# Designing a minibinder for PTS fructose transporter subunit IIABC

Target, from the Planctomycetota PTS fructose transporter subunit IIABC (possibly a single domain): MHAYTEEQLASLEGGKSPEQPERIVGTLLLPDCVAVPLQARTRGSVLQELVAVAEKSWQVYDAEAILNAVKQREEMASTALENGVAIPHPHRPLPNALGDAVVAYGRTSTGIPFGGPRGTLTDIFFLVCSRDDRSHLRTLARLSRLLLRPTMLDELRAAQSPAETFEALDAAERELLGV

Starting binder: SAKLSKKQKEDFEAYLRALARAEENEEDGTDYPPAESLEDMEAYLNLVELFLPGEPSPPLPSFKPEDYTPEERKEELKDLRAYLKIIRAKIKAQ

Here is the predicted structure of the unmutated complex.
């Protein structure tokens, strides 16, 4: 094995910390990309509003292409879960429509029909827009880990502002990763 | 597009059960699955998407496991297992 520690090797390779896993909250899901409440009340208007929320990142180069791809994907099979969460996303990454990956969050004041199992209503939405398949899968995977935390949904539903929402997500992800 | 055959669905369910058993035994099972297993798990997560009607599989990811620290791979595996748990629950709810 080399004489250098992993931290020393990371410094030689340009500064990435090898012992801190990448976080999505604060990097892909920016504070400005949180809407609480979402104003939309229908399936199509929710998707339209979520794309508009993502545009606040300045990473969306072609909002219409993203919205159309997300609508198509959602029409194929709903992303709504039994717990009232949906994770709309394009079926394939759209690298020409994005500067970088972006996640947008929205919560409606009351549940809306979004194709959830056995008619379950949806009130929490994570729009995921990725430039490649690997980062898309990583983002979905990290979100899934956040959503499985026992208190996560209660905290999100209790949050009264975009700032409180962002702080809840940020704290949860840091706790998962031990940072 | 293509509808899964009965055999394909049965093979896929057997694979998901094997992953669930591996997850339960992970305390010292950093070698189950091995490094290729992380890549294999990502490939099988792409196949999980086939339970969503009309979805084509995403392409297999490509990465070199030696470019990541053991801790980064461990966290990524935890993330992927959580995603599988959600997908299994969604399939079961159908």
């Amino acid at each position: 094995m080399h004489a250098y520690t992993e931290e020393q090797l990371a410094s030689l390779e340009g500064g990435k910390s090898p012992e801190q896993p990448e976080r999505i909250v604060g990097t892909l899901l920016l504070p400005d990309c949180v809407a609480v409440p979402l104003q939309a009340r229908t399936r199509g208007s929710v998707l339209q509003e979520l794309v508009a929320v993502a545009e606040k990142s300045w990473q969306v180069y072609d909002a219409e292409a993203i919205l159309n791809a997300v609508k198509q994907r959602e029409e194929m099979a709903s992303t709504a879960l039994e717990n009232g969460v949906a994770i709309p996303h394009p079926h394939r990454p759209l690298p020409n429509a994005l500067g970088d990956a972006v996640v947008a969050y929205g919560r409606t004041s009351t549940g809306i029909p979004f194709g959830g199992p056995r008619g379950t209503l949806t009130d929490i939405f994570f729009l995921v827009c990725s430039r490649d398949d690997r980062s898309h899968l990583r983002t979905l995977a990290r979100l899934s880990r956040l959503l499985l935390r026992p208190t996560m949904l209660d905290e999100l539903r209790a949050a009264q502002s975009p700032a409180e929402t962002f702080e809840a997500l940020d704290a949860a992800e840091r706790e998962l990763l031990g940072v | 597009s293509a509808k899964l055959s009965k055999k394909q669905k049965e093979d896929f369910e057997a694979y998901l059960r094997a992953l669930a058993r591996a997850e339960e035994n992970e305390e010292d099972g950093t070698d189950y699955p091995p490094a290729e297993s992380l890549e294999d798990m990502e490939a099988y997560l792409n196949l999980v998407e086939l339970f969503l009607p009309g979805e084509p599989s995403p392409p297999l990811p490509s990465f070199k496991p030696e470019d990541y620290t053991p801790e980064e791979r461990k966290e990524e595996l935890k993330d992927l297992r959580a995603y599988l748990k959600i997908i299994r629950a969604k399939i079961k709810a159908q």

All structures and binding outcomes here are computed, and none has been tested experimentally.

## Variant 1

Is the Pro56Tyr/Ala82Met/Ile86Ser variant predicted to bind more tightly than the starting design?

Result: No, predicted binding is weaker. Originally, loop residue Pro56 rests against target His91, while in helix 3 Ala82 meets target Ser144 and Arg145, and Ile86 meets Leu81, Ser144 and Leu148. The variant cannot be placed reliably. Added bulk or the loss of hydrophobic Ile86 could be responsible.

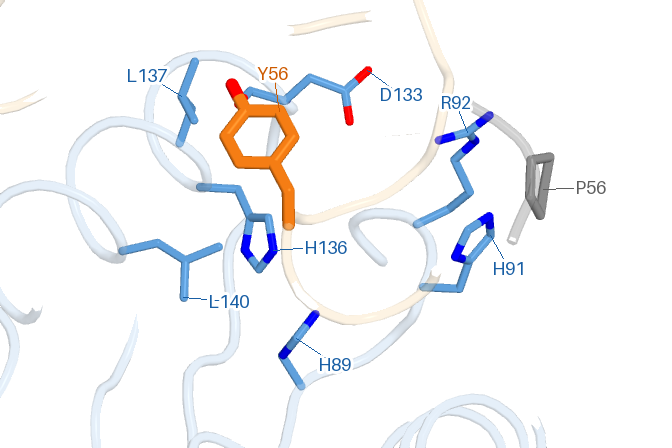
Pro56Tyr overlaid on the earlier pose near target His91, with the old side chain gray, the new one orange and target residues blue. Each close-up shows one of several predicted models, with close polar atoms joined by dashes; the text follows the consensus of the predictions, so the two can differ.

## Variant 2

Is Glu55Leu/Glu75Asp/Asp79Glu predicted to make the association less stable?

Result: Yes, the modelled association is less stable, with no dependable pose. In the current lead, loop residue Glu55 forms a salt bridge with target Arg73. On helix 3, Glu75 pairs with target Arg145, and Asp79 with Arg142 and Arg145. Removing a charge and changing the other acids' reach may disrupt these pairings.

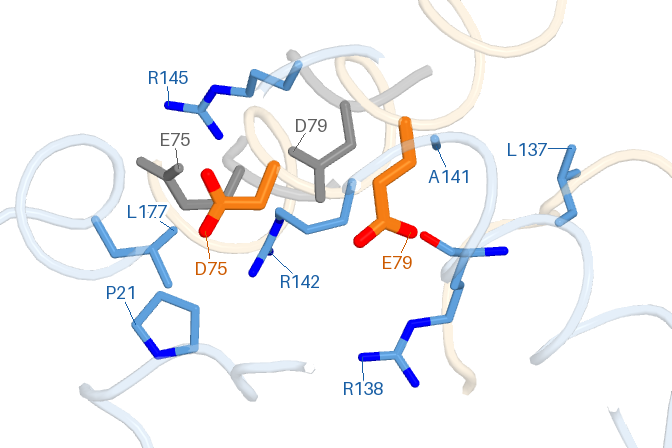
Asp79Glu and Glu75Asp overlaid on the earlier pose near target Arg142 and Arg145.

## Variant 3

Should Leu52Met/Glu55Met/Leu80Ala be avoided?

Result: Yes, predicted binding drops and the placement becomes uncertain. Before substitution, Leu52 in helix 2 grazes target Arg73, Glu55 pairs with that arginine, and Leu80 in helix 3 contacts target Leu137. Losing the acid or trimming the hydrophobic contact could each matter.

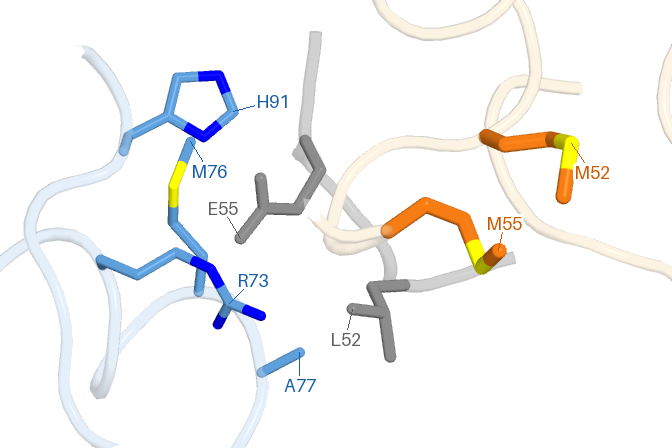
Glu55Met and Leu52Met overlaid on the earlier pose near target Arg73 and His91.

## Variant 4

Would one expect Phe12Tyr/Asp31Asn/Glu76Asp to bind less well than the current lead?

Result: No, comparable binding is expected. Binder positions 12 (helix 1) and 31 (a loop) make no lasting target contact before or after. In helix 3, Glu76 only brushes target Arg138, whereas the shorter Asp76 forms a salt bridge with it. This brings no clear overall gain, and the starting design stays.

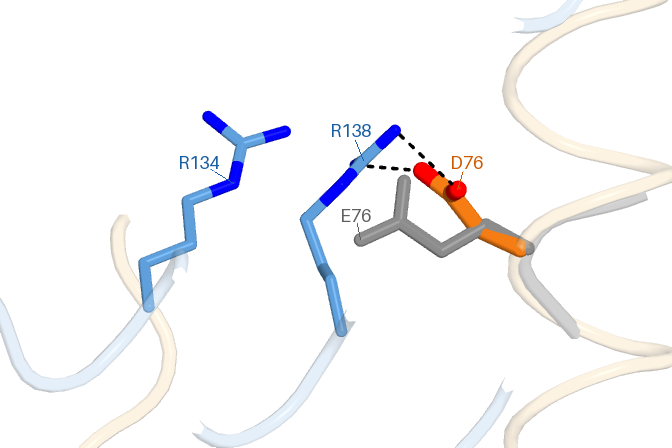
Glu76Asp beside target Arg134 and Arg138.

## Variant 5

Is Pro53Ala/Glu76Asp/Lys90Ala predicted to weaken or strengthen the association?

Result: It greatly strengthens the predicted association and becomes the current lead. Asp76 lies against target Arg138 in a salt bridge. Ala53 in helix 2 gives up proline's faint contact with target Met76 and Ala77. Ala90 in helix 3 loses lysine's contact with target Leu81 and its hydrogen bonds to the Ser78 and Ala80 backbone.

The pose also shifts, bringing binder Thr30 against target Arg92 and Asp133, and the binder Tyr32 backbone into a hydrogen bond with Arg92. This loop engagement may explain the gain, but no single substitution can be credited.

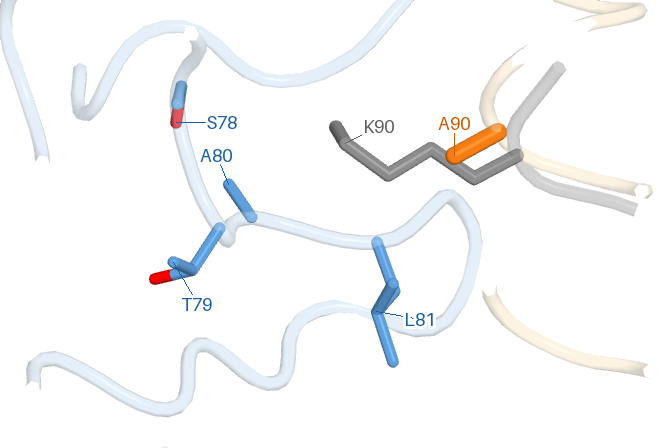
Lys90Ala beside target Ser78, Ala80 and Leu81.

## Variant 6

Is Leu38Glu/Asp76Glu/Ile86Val predicted to bind more tightly than the current lead?

Result: No, predicted binding is far weaker, and no reliable pose emerges. The variant puts a charge where Leu38 in helix 2 meets target Ala77, lengthens the acid paired with target Arg138, and shortens Ile86 between target Leu81 and Leu148. Poorer nonpolar contact is a plausible cause, though the effects cannot be separated.

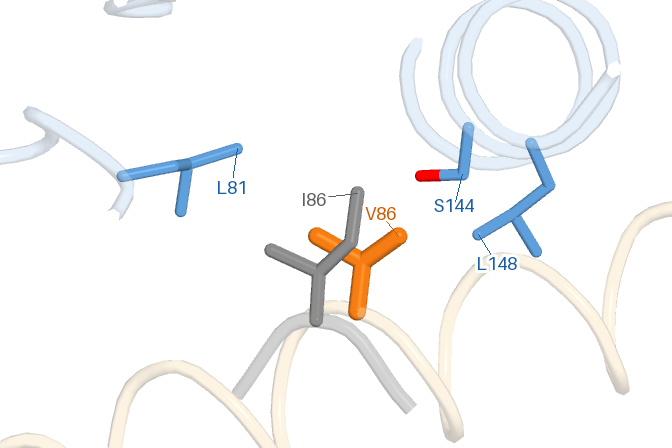
Ile86Val beside target Leu81, Ser144 and Leu148.

## Variant 7

Does Tyr44Arg/Ala82Lys/Ala93Pro make the modelled association less stable?

Result: Yes, it is predicted to be much less stable, with the binder's position unresolved. In the current lead, Tyr44 in helix 2 skims target Leu137, Ala82 sits against target Ser144 and Arg145, and Ala93 touches target Pro117. Added positive charges may suit this arginine-rich surface poorly, and proline could distort the end of helix 3.

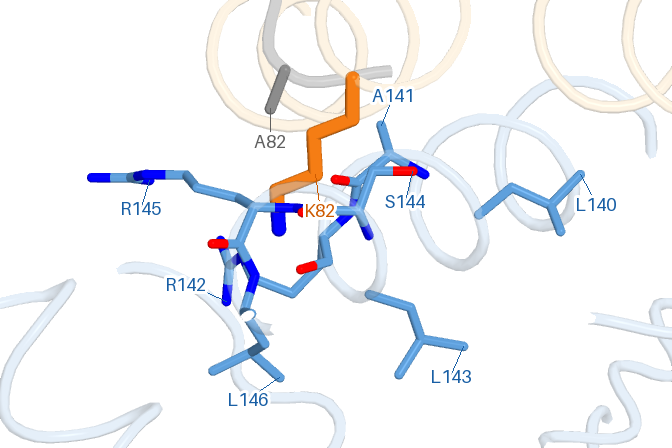
Ala82Lys overlaid on the earlier pose near target Ser144 and Arg145.

## Variant 8

Should Ala90Gln be avoided?

Result: Not necessarily; it is predicted to be neutral. Unlike alanine, glutamine reaches target Leu81 and hydrogen-bonds to the Ser78 backbone. Elsewhere, binder Thr30 loses its packing with target Arg92, and binder Asp67 its salt bridge with target Arg134. These changes may offset each other, and Ala90 stays.

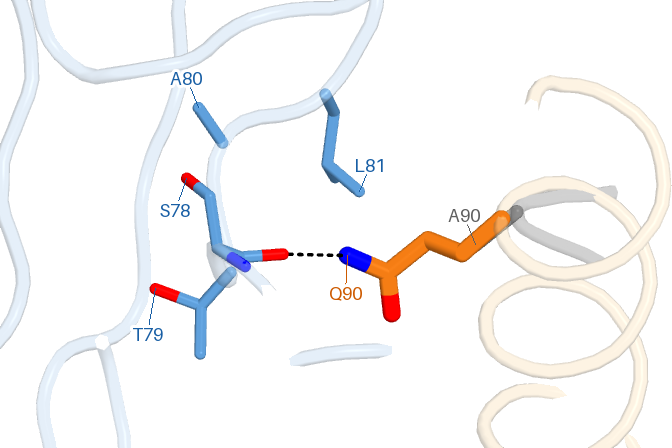
Ala90Gln beside target Ser78 and Leu81.

## Variant 9

Would one expect Asp31Asn to bind less well than the current lead?

Result: No, better binding is expected, and this becomes the current lead. Both residues hydrogen-bond through their backbone to target Asp133, so the benefit plausibly comes from removing a negative charge near that acid. Binder Thr30 also gains contacts with target Arg92 and Pro93, and binder Met41 with target Arg73. In variant 4, which includes this substitution without benefit, position 31 is not yet engaged.

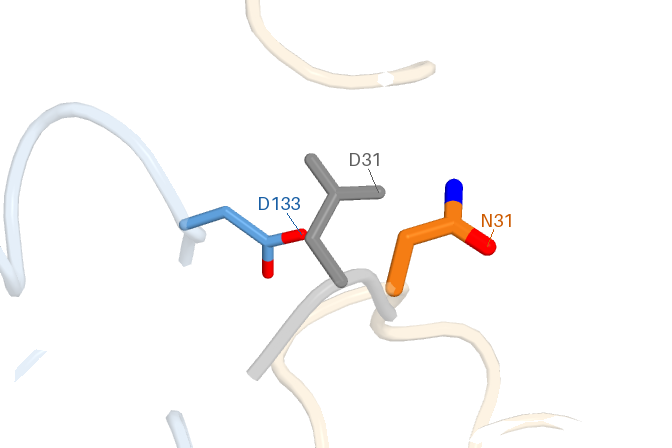
Asp31Asn beside target Asp133.

## Variant 10

Does Leu19Gln/Ala35Phe/Ala90Gln weaken or strengthen the modelled association?

Result: Neither; predicted binding is about the same, so the current lead stays. Binder position 19 in helix 1 makes no persistent target contact either way, and Gln90 again reaches target Ser78 and Leu81. Loop residue Ala35 fits against target His91, but phenylalanine only grazes His91 and Met76. Binder Tyr32 and Pro33 also lose their His91 contacts.

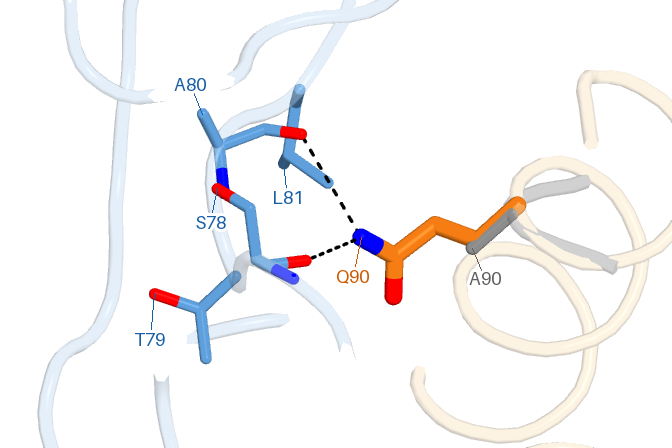
Ala90Gln near target Ser78, Ala80 and Leu81.

## Variant 11

Is Tyr68Phe predicted to bind more tightly than the current lead?

Result: No, predicted binding is essentially unchanged. This loop residue keeps its ring against target Arg134 but loses its hydrogen bond, and binder Asp76 no longer lies against target Arg138. The hydroxyl appears dispensable, although Tyr68 is retained.

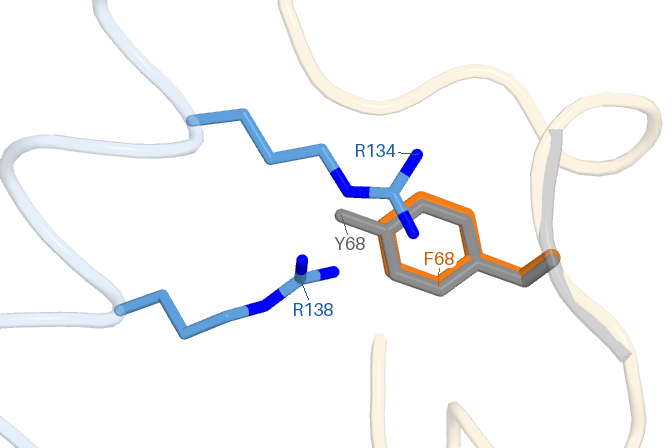
Tyr68Phe beside target Arg134 and Arg138.

## Variant 12

Is Ala35Phe alone predicted to make the association less stable?

Result: No, modelled stability is about the same. The ring again trades alanine's close fit with target His91 for glancing contacts. Binder Glu27 gains packing with target Arg92, while binder Tyr32 loses His91 and binder Met41 loses target Arg73 and Met76. Extra bulk seems merely to redistribute contacts, and Ala35 stays.

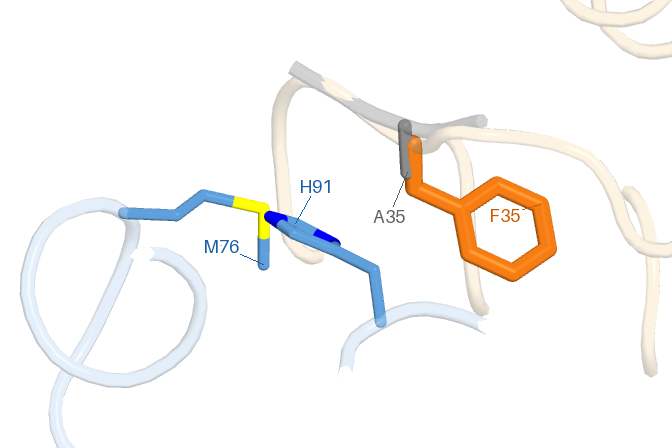
Ala35Phe beside target Met76 and His91.

## Variant 13

Should Lys85Asn be avoided?

Result: Not necessarily; the predicted effect is neutral. Lysine's long side chain in helix 3 rests on target Leu148, which asparagine scarcely reaches, and binder Ile86 loses that contact too. Leu148 may therefore contribute little here. Lys85 is kept.

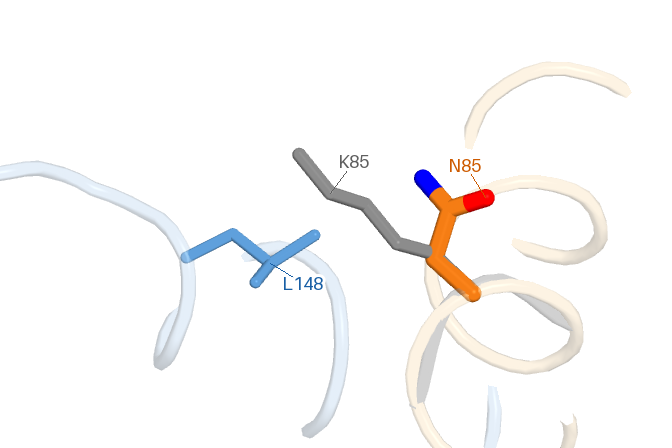
Lys85Asn beside target Leu148.

## Variant 14

Would one expect Thr30Val/Ser37Lys/Tyr68Trp to bind less well than the current lead?

Result: Yes, far weaker binding is expected, and the pose is undetermined. All three positions lie in binder loops. Valine lacks the hydroxyl with which Thr30 hydrogen-bonds to target Asp133. Lysine adds length and charge where Ser37 brushes target Met76, and tryptophan enlarges the ring against target Arg134. Any of these could contribute.

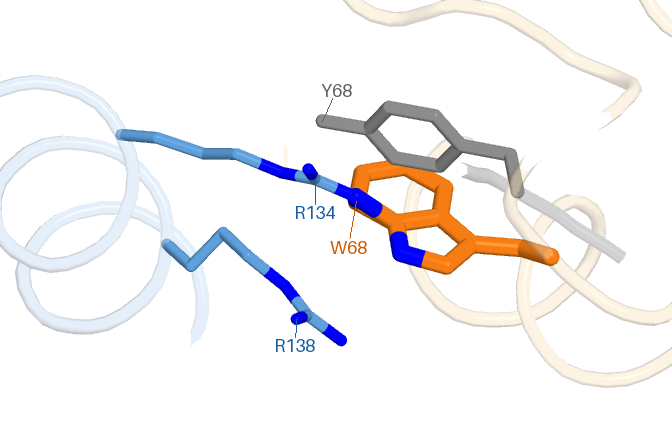
Tyr68Trp beside target Arg134 and Arg138.

## Variant 15

Is Thr30Asp/Ser62Pro/Tyr68Phe predicted to weaken or strengthen the association?

Result: It weakens the predicted association and is not kept. Asp30 loses threonine's contacts with target Arg92, Pro93 and Asp133, perhaps through repulsion from Asp133, and binder Asn31 and Tyr32 lose backbone hydrogen bonds. Loop residue Pro62 touches target Asp133 and Arg134 but lacks serine's hydrogen bond to Asp133. Phe68 still meets Arg134 and is neutral alone, so the other two substitutions are likelier causes.

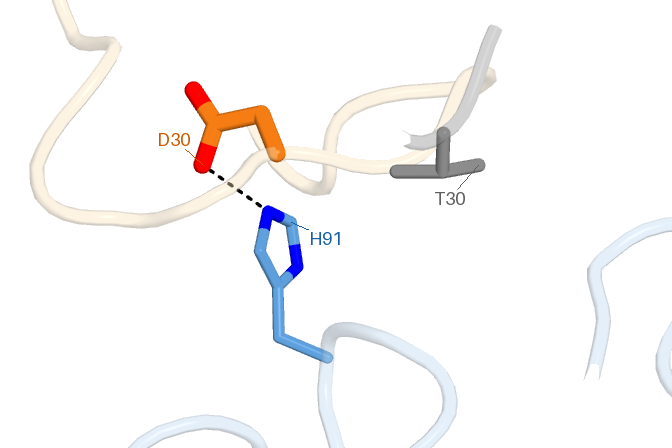
Thr30Asp near target His91, with the old binder overlaid on the new pose.

## What the target asks of a binder

The best design is variant 9, which carries Asp31Asn, Pro53Ala, Glu76Asp and Lys90Ala and is predicted to bind far better than the starting design.

Final binder: SAKLSKKQKEDFEAYLRALARAEENEEDGTNYPPAESLEDMEAYLNLVELFLAGEPSPPLPSFKPEDYTPEERKEDLKDLRAYLKIIRAAIKAQ

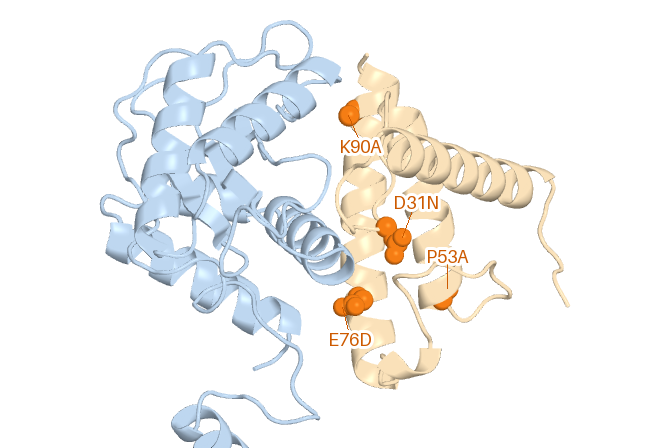
The final complex, with the target pale blue, the binder pale orange and side chains that differ from the start as orange spheres.

The predictions favor a binder loop lying along target His91, Arg92, Pro93 and Asp133. Near Asp133 they favor uncharged polar residues at binder positions 30, 31 and 62, with aromatic Tyr32 spanning the patch.

The target's arginines are matched by binder acids: Glu27 with Arg92, Asp67 with Arg134, Asp76 with Arg138, Asp79 with Arg142 and Arg145, and Glu75 with Arg145. Nonpolar contact comes from binder Leu45, Val48, Phe63, Leu80 and Tyr83 around target Leu137, from Leu38 on target Ala77, and from Ile86 near target Leu81. Binder positions 35, 85 and 90 tolerate the alternatives tried, and position 68 accepts tyrosine or phenylalanine.

The predictions argue against an acid at binder position 31. Less certainly, because the evidence comes from combined substitutions, they disfavor replacing Thr30 or Ser62, enlarging Ala82, shrinking Leu80 or Ile86, and putting charge at positions 38 or 44.